Side-chain substitutions in a nanobody against a SLAP domain-containing protein

The target is a SLAP domain-containing protein from Gracilibacillus, possibly a single domain of it: MQQLIFTEAWDRTISSQDRQRLETLFQQTKDTAHHDLSFTIVRIAVNHHNHLLVTVLIHNTSNQTIDLTCETIHLLSNKQFLSKLSITDPRLRLPTNTSMPWTFIFTDVTQPAEIDSSSMEMVTQA

The starting nanobody, numbered sequentially like the target, is: QVQLVESGGGLVQPGGSLRLSCAASGFTLSDYYMAWFRQAPGKEREGVSWLYWFDGYTTYVDSVKDRFTISRHNANNTVYLQMNMLKPEDTAIYYCAAGSYDDLIYTASKVDYWGQGTQVTVSS

Computed backbone of the complex, before any changes:
Amino acid sequence: MQQLIFTEAWDRTISSQDRQRLETLFQQTKDTAHHDLSFTIVRIAVNHHNHLLVTVLIHNTSNQTIDLTCETIHLLSNKQFLSKLSITDPRLRLPTNTSMPWTFIFTDVTQPAEIDSSSMEMVTQA
Amino acid sequence: QVQLVESGGGLVQPGGSLRLSCAASGFTLSDYYMAWFRQAPGKEREGVSWLYWFDGYTTYVDSVKDRFTISRHNANNTVYLQMNMLKPEDTAIYYCAAGSYDDLIYTASKVDYWGQGTQVTVSS
Repeated sequence: MQQLIFTEAWDRTISSQDRQRLETLFQQTKDTAHHDLSFTIVRIAVNHHNHLLVTVLIHNTSNQTIDLTCETIHLLSNKQFLSKLSITDPRLRLPTNTSMPWTFIFTDVTQPAEIDSSSMEMVTQA
Repeated sequence: QVQLVESGGGLVQPGGSLRLSCAASGFTLSDYYMAWFRQAPGKEREGVSWLYWFDGYTTYVDSVKDRFTISRHNANNTVYLQMNMLKPEDTAIYYCAAGSYDDLIYTASKVDYWGQGTQVTVSS
């Protein structure tokens, strides 16, 4: 019923080990969504430009296609606002009962290496 | 044992091209971010290009942007640096580097493994 899909870019570049890690996390989290659209944080990283990269599984557990270009994505730490993104990538259109990995890049987070990733959440603004 | 071995360096004229290779053994490249660094005579080692494990995300220092391309071939555990339109200031020893991911956070400036380096000389 719920399916995990990869874009072409992800499918071509991801290692078999990381694919298995994402499949395991998908099985563990696909049924725990509180909302029709939810995000499970997989990993964070800080690139050499001091930008925060947040890799998530995006879960659409609804009966409808969700187009993330209609959403503003909020990144929180300890329930407090860190950053936001407006989505323009047309690949972020998730069919019903579909989960997909994605990496979001936040360029305006101060001191991103000091953030406690265990307190981090990603949500859409209602 | 983990090893990174660079090859493909040499002497080239300004405006020319070289392709560097970095072969990894003892670990799977796709579990690491990969990078190229360089060190010119009398200068500190500086980052040049980075490649991350996920969707092929790459970045470059401004001085090489649009001239250099980092890429990875997972089947042969090798990362490449294609260098085009080479300039005398690109003369340096080029090092392949790998930085591991931790479970929660990693920083691209943390390098766990270095190669031995390969010399690139751009001179007429």

Every structure and every verdict on binding here comes from computation, not measurement.

Step 1 combines S30G in CDR1 with L104G in CDR3. The starting design, the first incumbent, cannot be placed reliably on the target, so neither old residue has known partners. The pair is predicted to impair binding. The variant is also unplaced, leaving no contacts to explain the result.

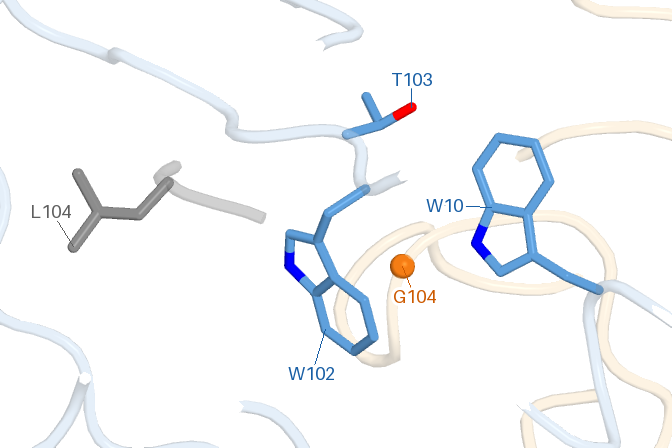
L104G near target W10, W102 and T103, with the old side chain gray, the new orange and target residues blue. Here and below, any dashes link polar atoms that lie close in one sampled model; the description keeps to bonds found in a majority of the models.

Step 2 makes W53D in CDR2, exchanging a large ring with no assignable contacts for a small acid. This is predicted to destabilize the complex, and the binding mode remains uncertain.

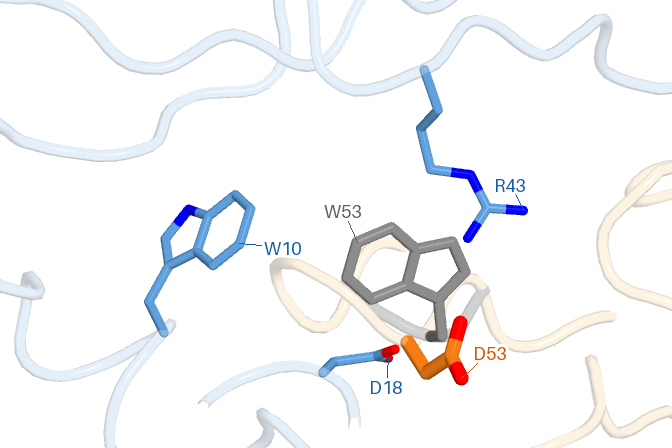
W53D near target W10, D18 and R43.

Step 3 pairs Y57F in CDR2 with L104S in CDR3, again at positions without known partners. The prediction is for impaired binding. No dependable structure shows whether the lost hydroxyl or the lost leucine matters more.

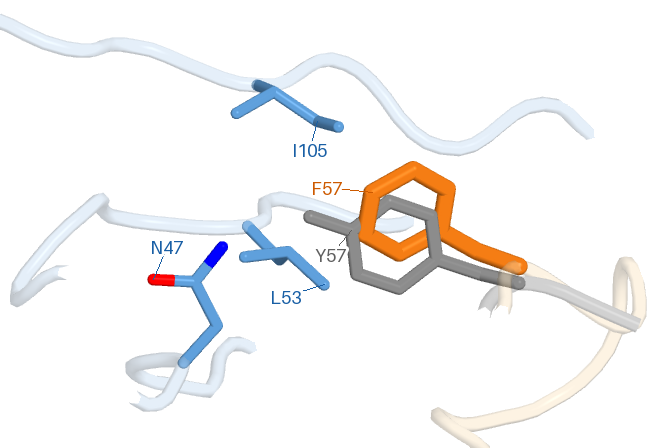
Y57F near target N47, L53 and I105.

Step 4, D55N, neutralizes a CDR2 aspartate whose surroundings are undefined. The amide is predicted to destabilize the complex, for reasons the still unsettled model cannot supply.

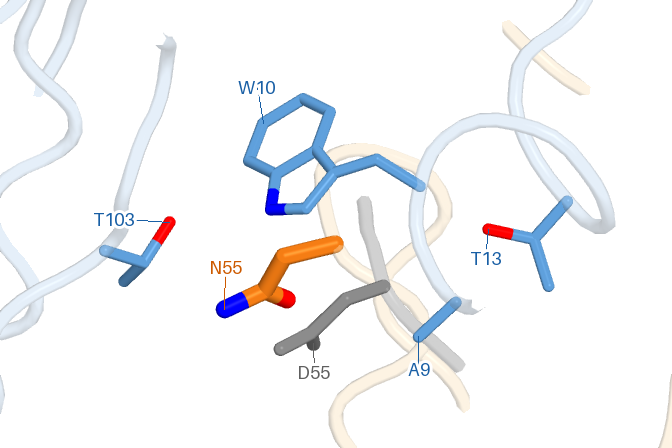
D55N near target A9, W10, T13 and T103.

Step 5 joins Y57F to T59N, both at CDR2 positions with no established contacts. Together they are predicted to impair binding. The placement stays unresolved, and the starting design remains the incumbent.

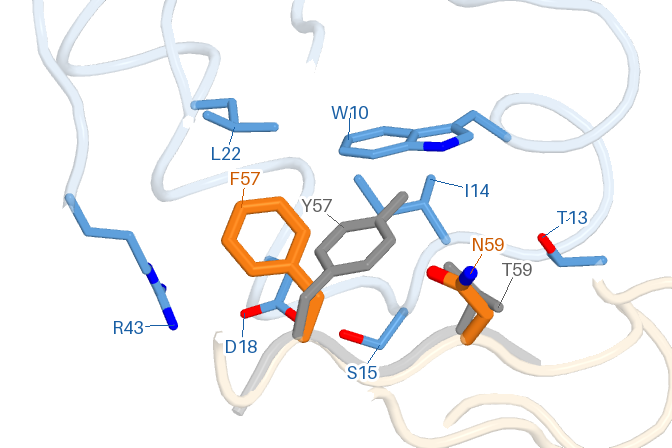
Y57F and T59N with target W10, T13, I14, S15, D18, L22 and R43.

Step 6 introduces S30F in CDR1 and Y106W in CDR3, where the old residues likewise have no assigned partners. The pair is predicted to stabilize the complex and is carried forward. A credible interface now appears. Binder F30 lies against target D18, R21, L22, V42 and R43, with backbone hydrogen bonds to D18 and R43. Binder W106 covers target V46, N47 and H48 and hydrogen-bonds to the backbone of the first two. The larger rings plausibly anchor separate patches, though their contributions cannot be separated.

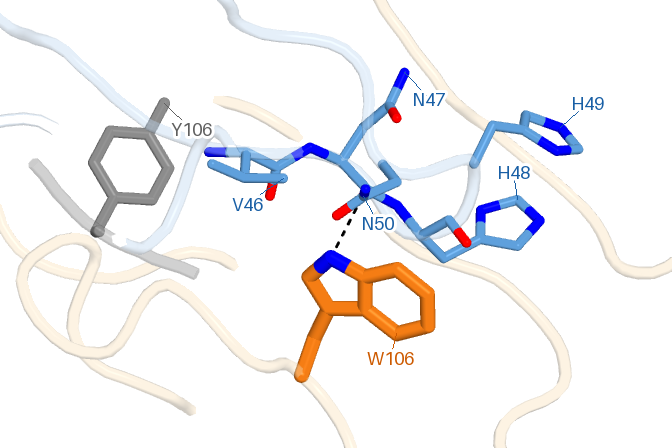
Y106W near target V46, N47, H48, H49 and N50.

Step 7 combines L29F in CDR1 with D55E in CDR2. The leucine only grazes target D18, while the aspartate rests against target W10 and forms a salt bridge with R91. A large improvement in binding is predicted, and the variant becomes the incumbent. Binder F29 makes a backbone hydrogen bond to target D18. Binder E55 keeps the aspartate's contacts, adding contact with target A9 and a hydrogen bond to T7, although binder N74 loses its bond to the backbone of target R12. Glutamate's longer reach may help, but the credit belongs to the pair.

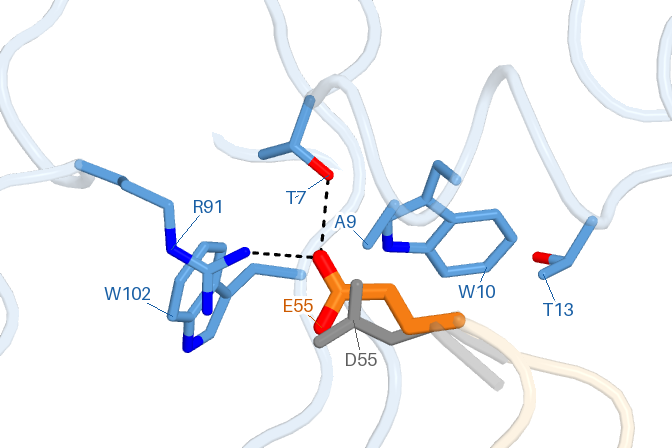
D55E near target T7, A9, W10, T13, R91 and W102.

Step 8 makes F30Y and Y52S. The phenylalanine occupies the patch around target R21 and R43, and the CDR2 tyrosine touches target N47 and L53. These substitutions are predicted to destabilize the complex severely. The variant has no reliable placement. Removing the ring at binder position 52 may leave a gap, but this step alone cannot assign the loss.

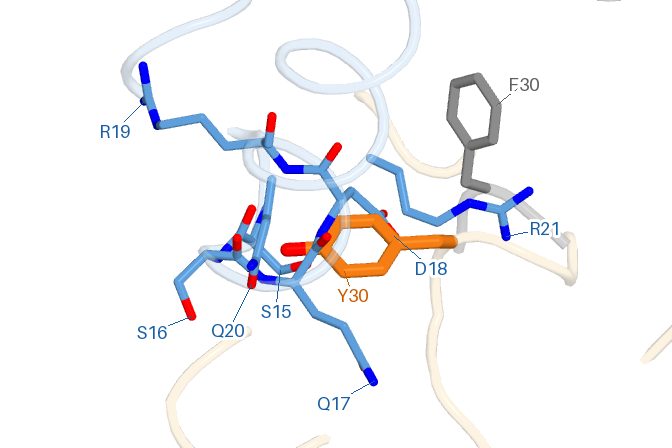
F30Y near target S15 through R21.

Step 9 combines W53I with E55D. The tryptophan contacts target R43, A45, L53 and T55, hydrogen-bonding to the last, and the glutamate engages target T7, A9, W10 and R91. Predicted binding is greatly impaired, and the model no longer settles on an interface. A smaller hydrophobe and a shorter acid could each fall short of their partners.

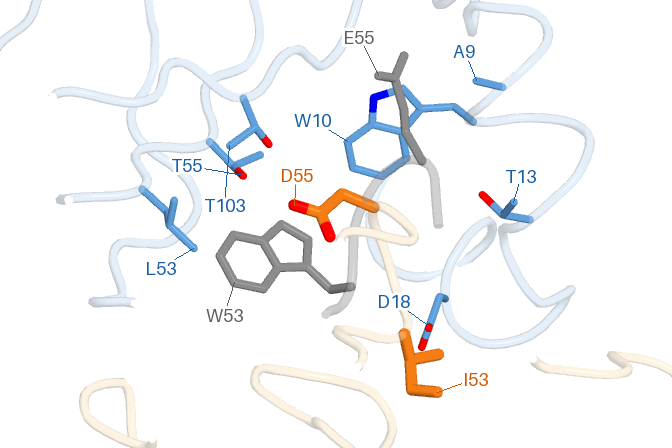
W53I and E55D near target A9, W10, T13, D18, L53, T55 and T103.

Step 10 takes F30Y alone, adding a hydroxyl to the ring that lies among target D18, R21, L22, V42 and R43. It is predicted to improve binding and is retained. Binder Y30 keeps both backbone hydrogen bonds and still rests against target R21 and R43, while gaining hydrogen bonds to R43 and the backbone of V42. A ring with a polar tip seems to suit this partly charged patch. Nearby, binder Y52 gains contact with target A45 and a bond to the V46 backbone. Binder W53 reaches target W10, giving up A45, L53 and its bond to T55. The result points to Y52S as the likely liability in step 8.

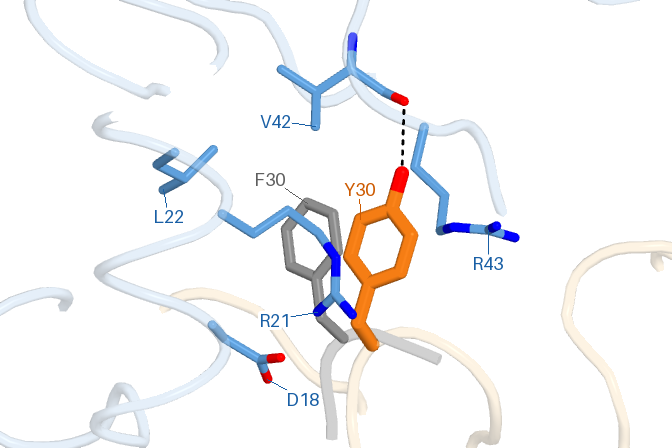
F30Y near target D18, R21, L22, V42 and R43.

Step 11 pairs E55A with L104I. In the current incumbent, the glutamate lies against target W10 and hydrogen-bonds to it and to both the side chain and backbone of T103. The leucine nestles against target I44, A45, V46 and A113. The complex is predicted to be strongly destabilized, and its geometry becomes uncertain. Alanine cannot make the side-chain hydrogen bonds, and isoleucine branches closer to the backbone than leucine, so either could be responsible.

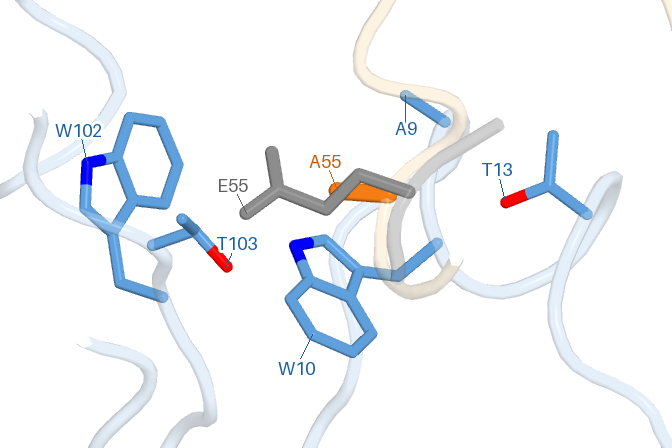
E55A near target A9, W10, T13, W102 and T103.

Step 12 shortens two CDR3 side chains with D102S and I105G. The aspartate forms a salt bridge with target R43, and the isoleucine touches target A113. The pair is predicted to stabilize the complex, giving a new incumbent. Binder S102 has no persistent partner, and binder G105 just brushes target V46. These contacts do not explain the gain, though they show that the model can do without this salt bridge.

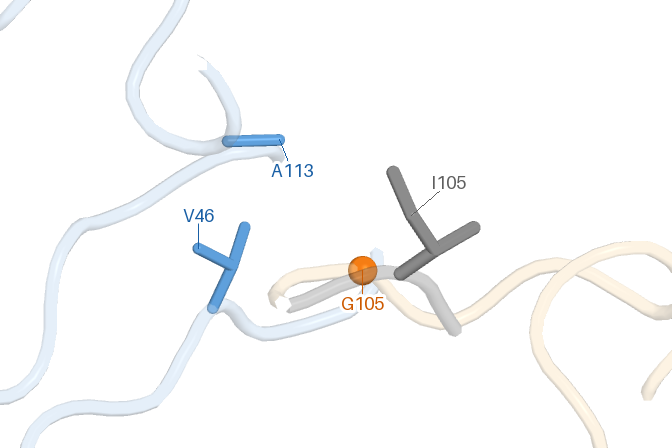
I105G near target V46 and A113.

Step 13 makes T28S in CDR1, where threonine touches target Q17, and G105R in CDR3, where glycine skims target V46. Binding is predicted to be much impaired. The serine meets target Q17 and R21 only faintly, and the arginine reaches target A113. Binder Y30 loses its backbone bond to target D18, and binder W53 loses target L22. Either the missing methyl or the bulky new charge may disturb how the loops sit.

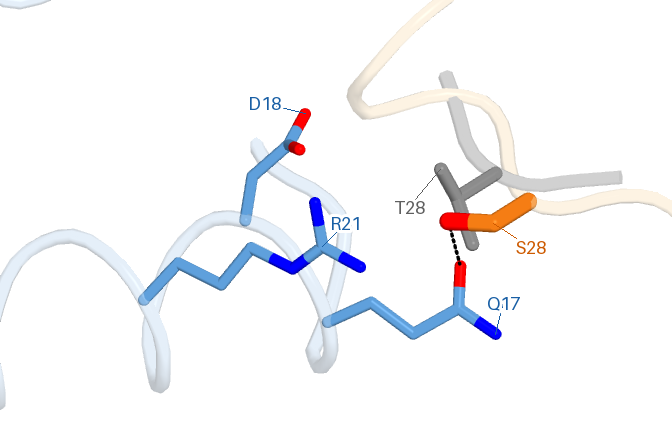
T28S near target Q17, D18 and R21.

Step 14, Y57E, replaces a CDR2 tyrosine that hydrogen-bonds to target N47 and lies against target L53 and I105. A large destabilization is predicted, with no trustworthy placement remaining. Glutamate probably cannot replace the ring's nonpolar contact, and it would put a charge beside two hydrophobic side chains.

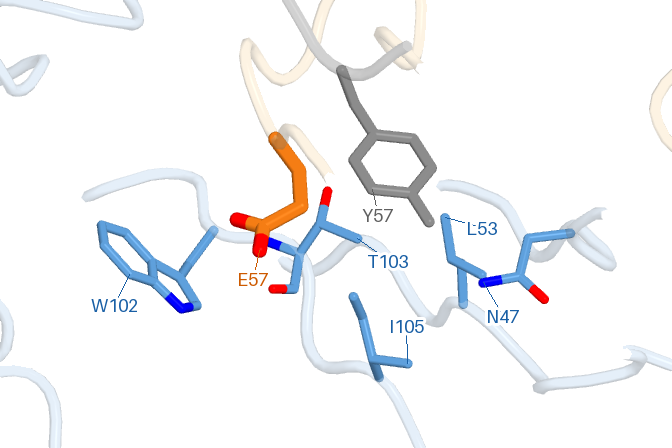
Y57E near target N47, L53, W102, T103 and I105.

Step 15, E55F, removes the carboxylate bonded to target W10 and T103. It is predicted to impair binding greatly. The phenylalanine settles elsewhere, against target R43, I44, A45, L53 and T55. Binder Y30 and F54 gain contact with target D18, and F54 also with V42, but binder W53 loses target W10 and L22, and the backbone bond from Y30 to D18 disappears. Without its polar attachment, CDR2 appears to shift to a less favorable position.

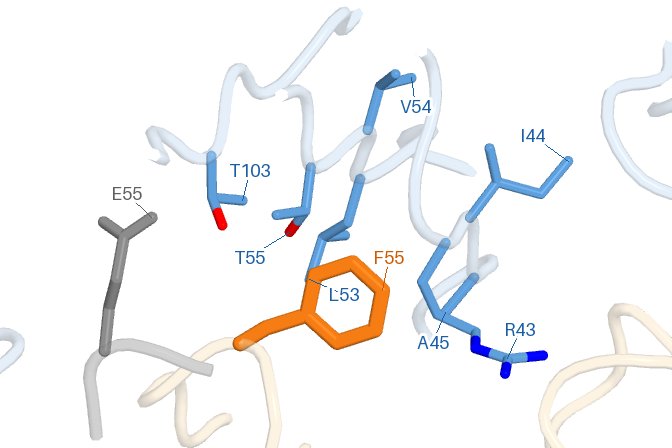
E55F near target R43, I44, A45, L53, V54, T55 and T103.

Step 16 combines Y30S with E55D. The tyrosine lies against target R21 and R43 and bonds to the V42 backbone, while the glutamate holds target W10 and T103. The prediction is a far less stable complex. The serine hydrogen-bonds to target D18 and R21 but offers no ring surface. The aspartate still touches target W10 and bonds to T103, yet lacks the bonds to W10 and the T103 backbone. Binder Y52 also loses target L53, and binder W53 loses target L22 and V42. Both shorter side chains plausibly contribute.

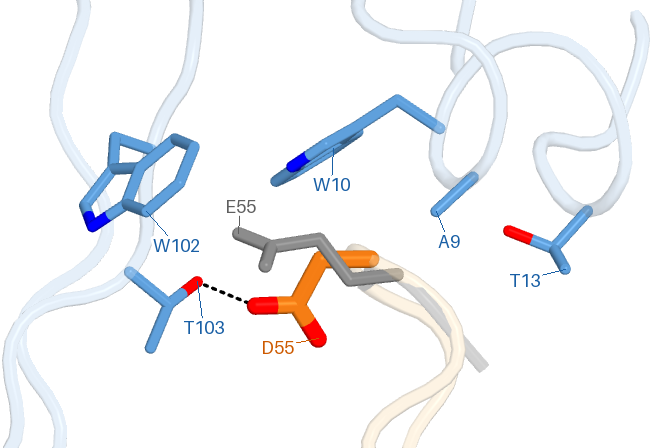
E55D near target A9, W10, T13, W102 and T103.

Step 17 makes F54Q in CDR2, where the phenylalanine sits against target W10, L53 and T103. This is predicted to destabilize the complex sharply, and the nanobody can no longer be placed with confidence. A flexible amide is probably a poor substitute for a ring on this largely nonpolar surface.

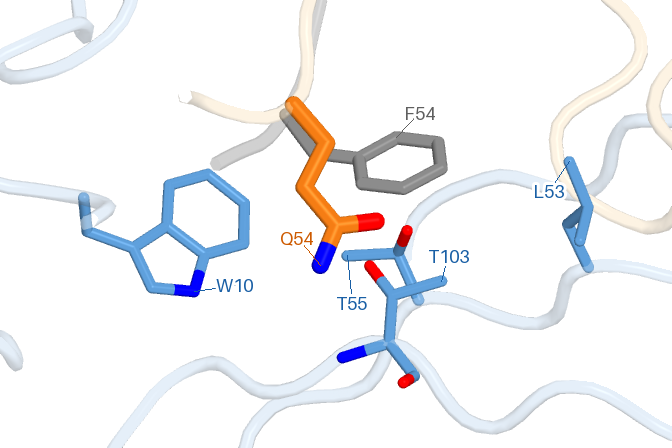
F54Q near target W10, L53, T55 and T103.

The best design is the incumbent from step 12, which carries L29F, S30Y, D55E, D102S, I105G and Y106W. It has a confidently modelled interface and is predicted to bind far better than the start.

Its sequence is: QVQLVESGGGLVQPGGSLRLSCAASGFTFYDYYMAWFRQAPGKEREGVSWLYWFEGYTTYVDSVKDRFTISRHNANNTVYLQMNMLKPEDTAIYYCAAGSYSDLGWTASKVDYWGQGTQVTVSS

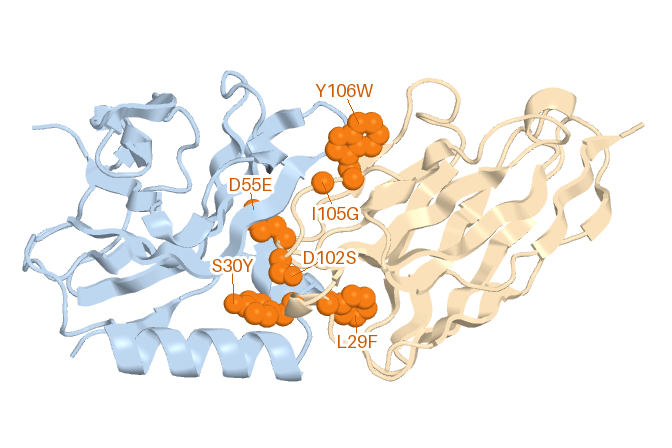
The final complex, with the target pale blue, the binder pale orange and the side chains that differ from the start as orange spheres.

The predictions favor a binder that lays aromatic rings across this target's strands and neighboring helices and secures them with hydrogen bonds. CDR2 carries much of the interface. Single substitutions support binder F54 against target W10 and L53, binder Y57 between target N47, L53 and I105, and binder E55 reaching target W10 and T103. Binder Y52 and W53 extend the aromatic surface. In CDR1, tyrosine is preferred to phenylalanine at position 30, beside target R21, V42 and R43.

In CDR3, the favored design has L104 on the nonpolar patch at target I44 to V46, W106 against target N47 and H48, and small residues at 102 and 105. These preferences, like that for binder F29, rest on paired substitutions and are less certain. The predictions argue against replacing the CDR2 rings with small or polar side chains, and against a nonpolar residue at binder position 55. Shortening that glutamate, or putting arginine at binder position 105, also fares poorly, though each is tested only alongside another substitution.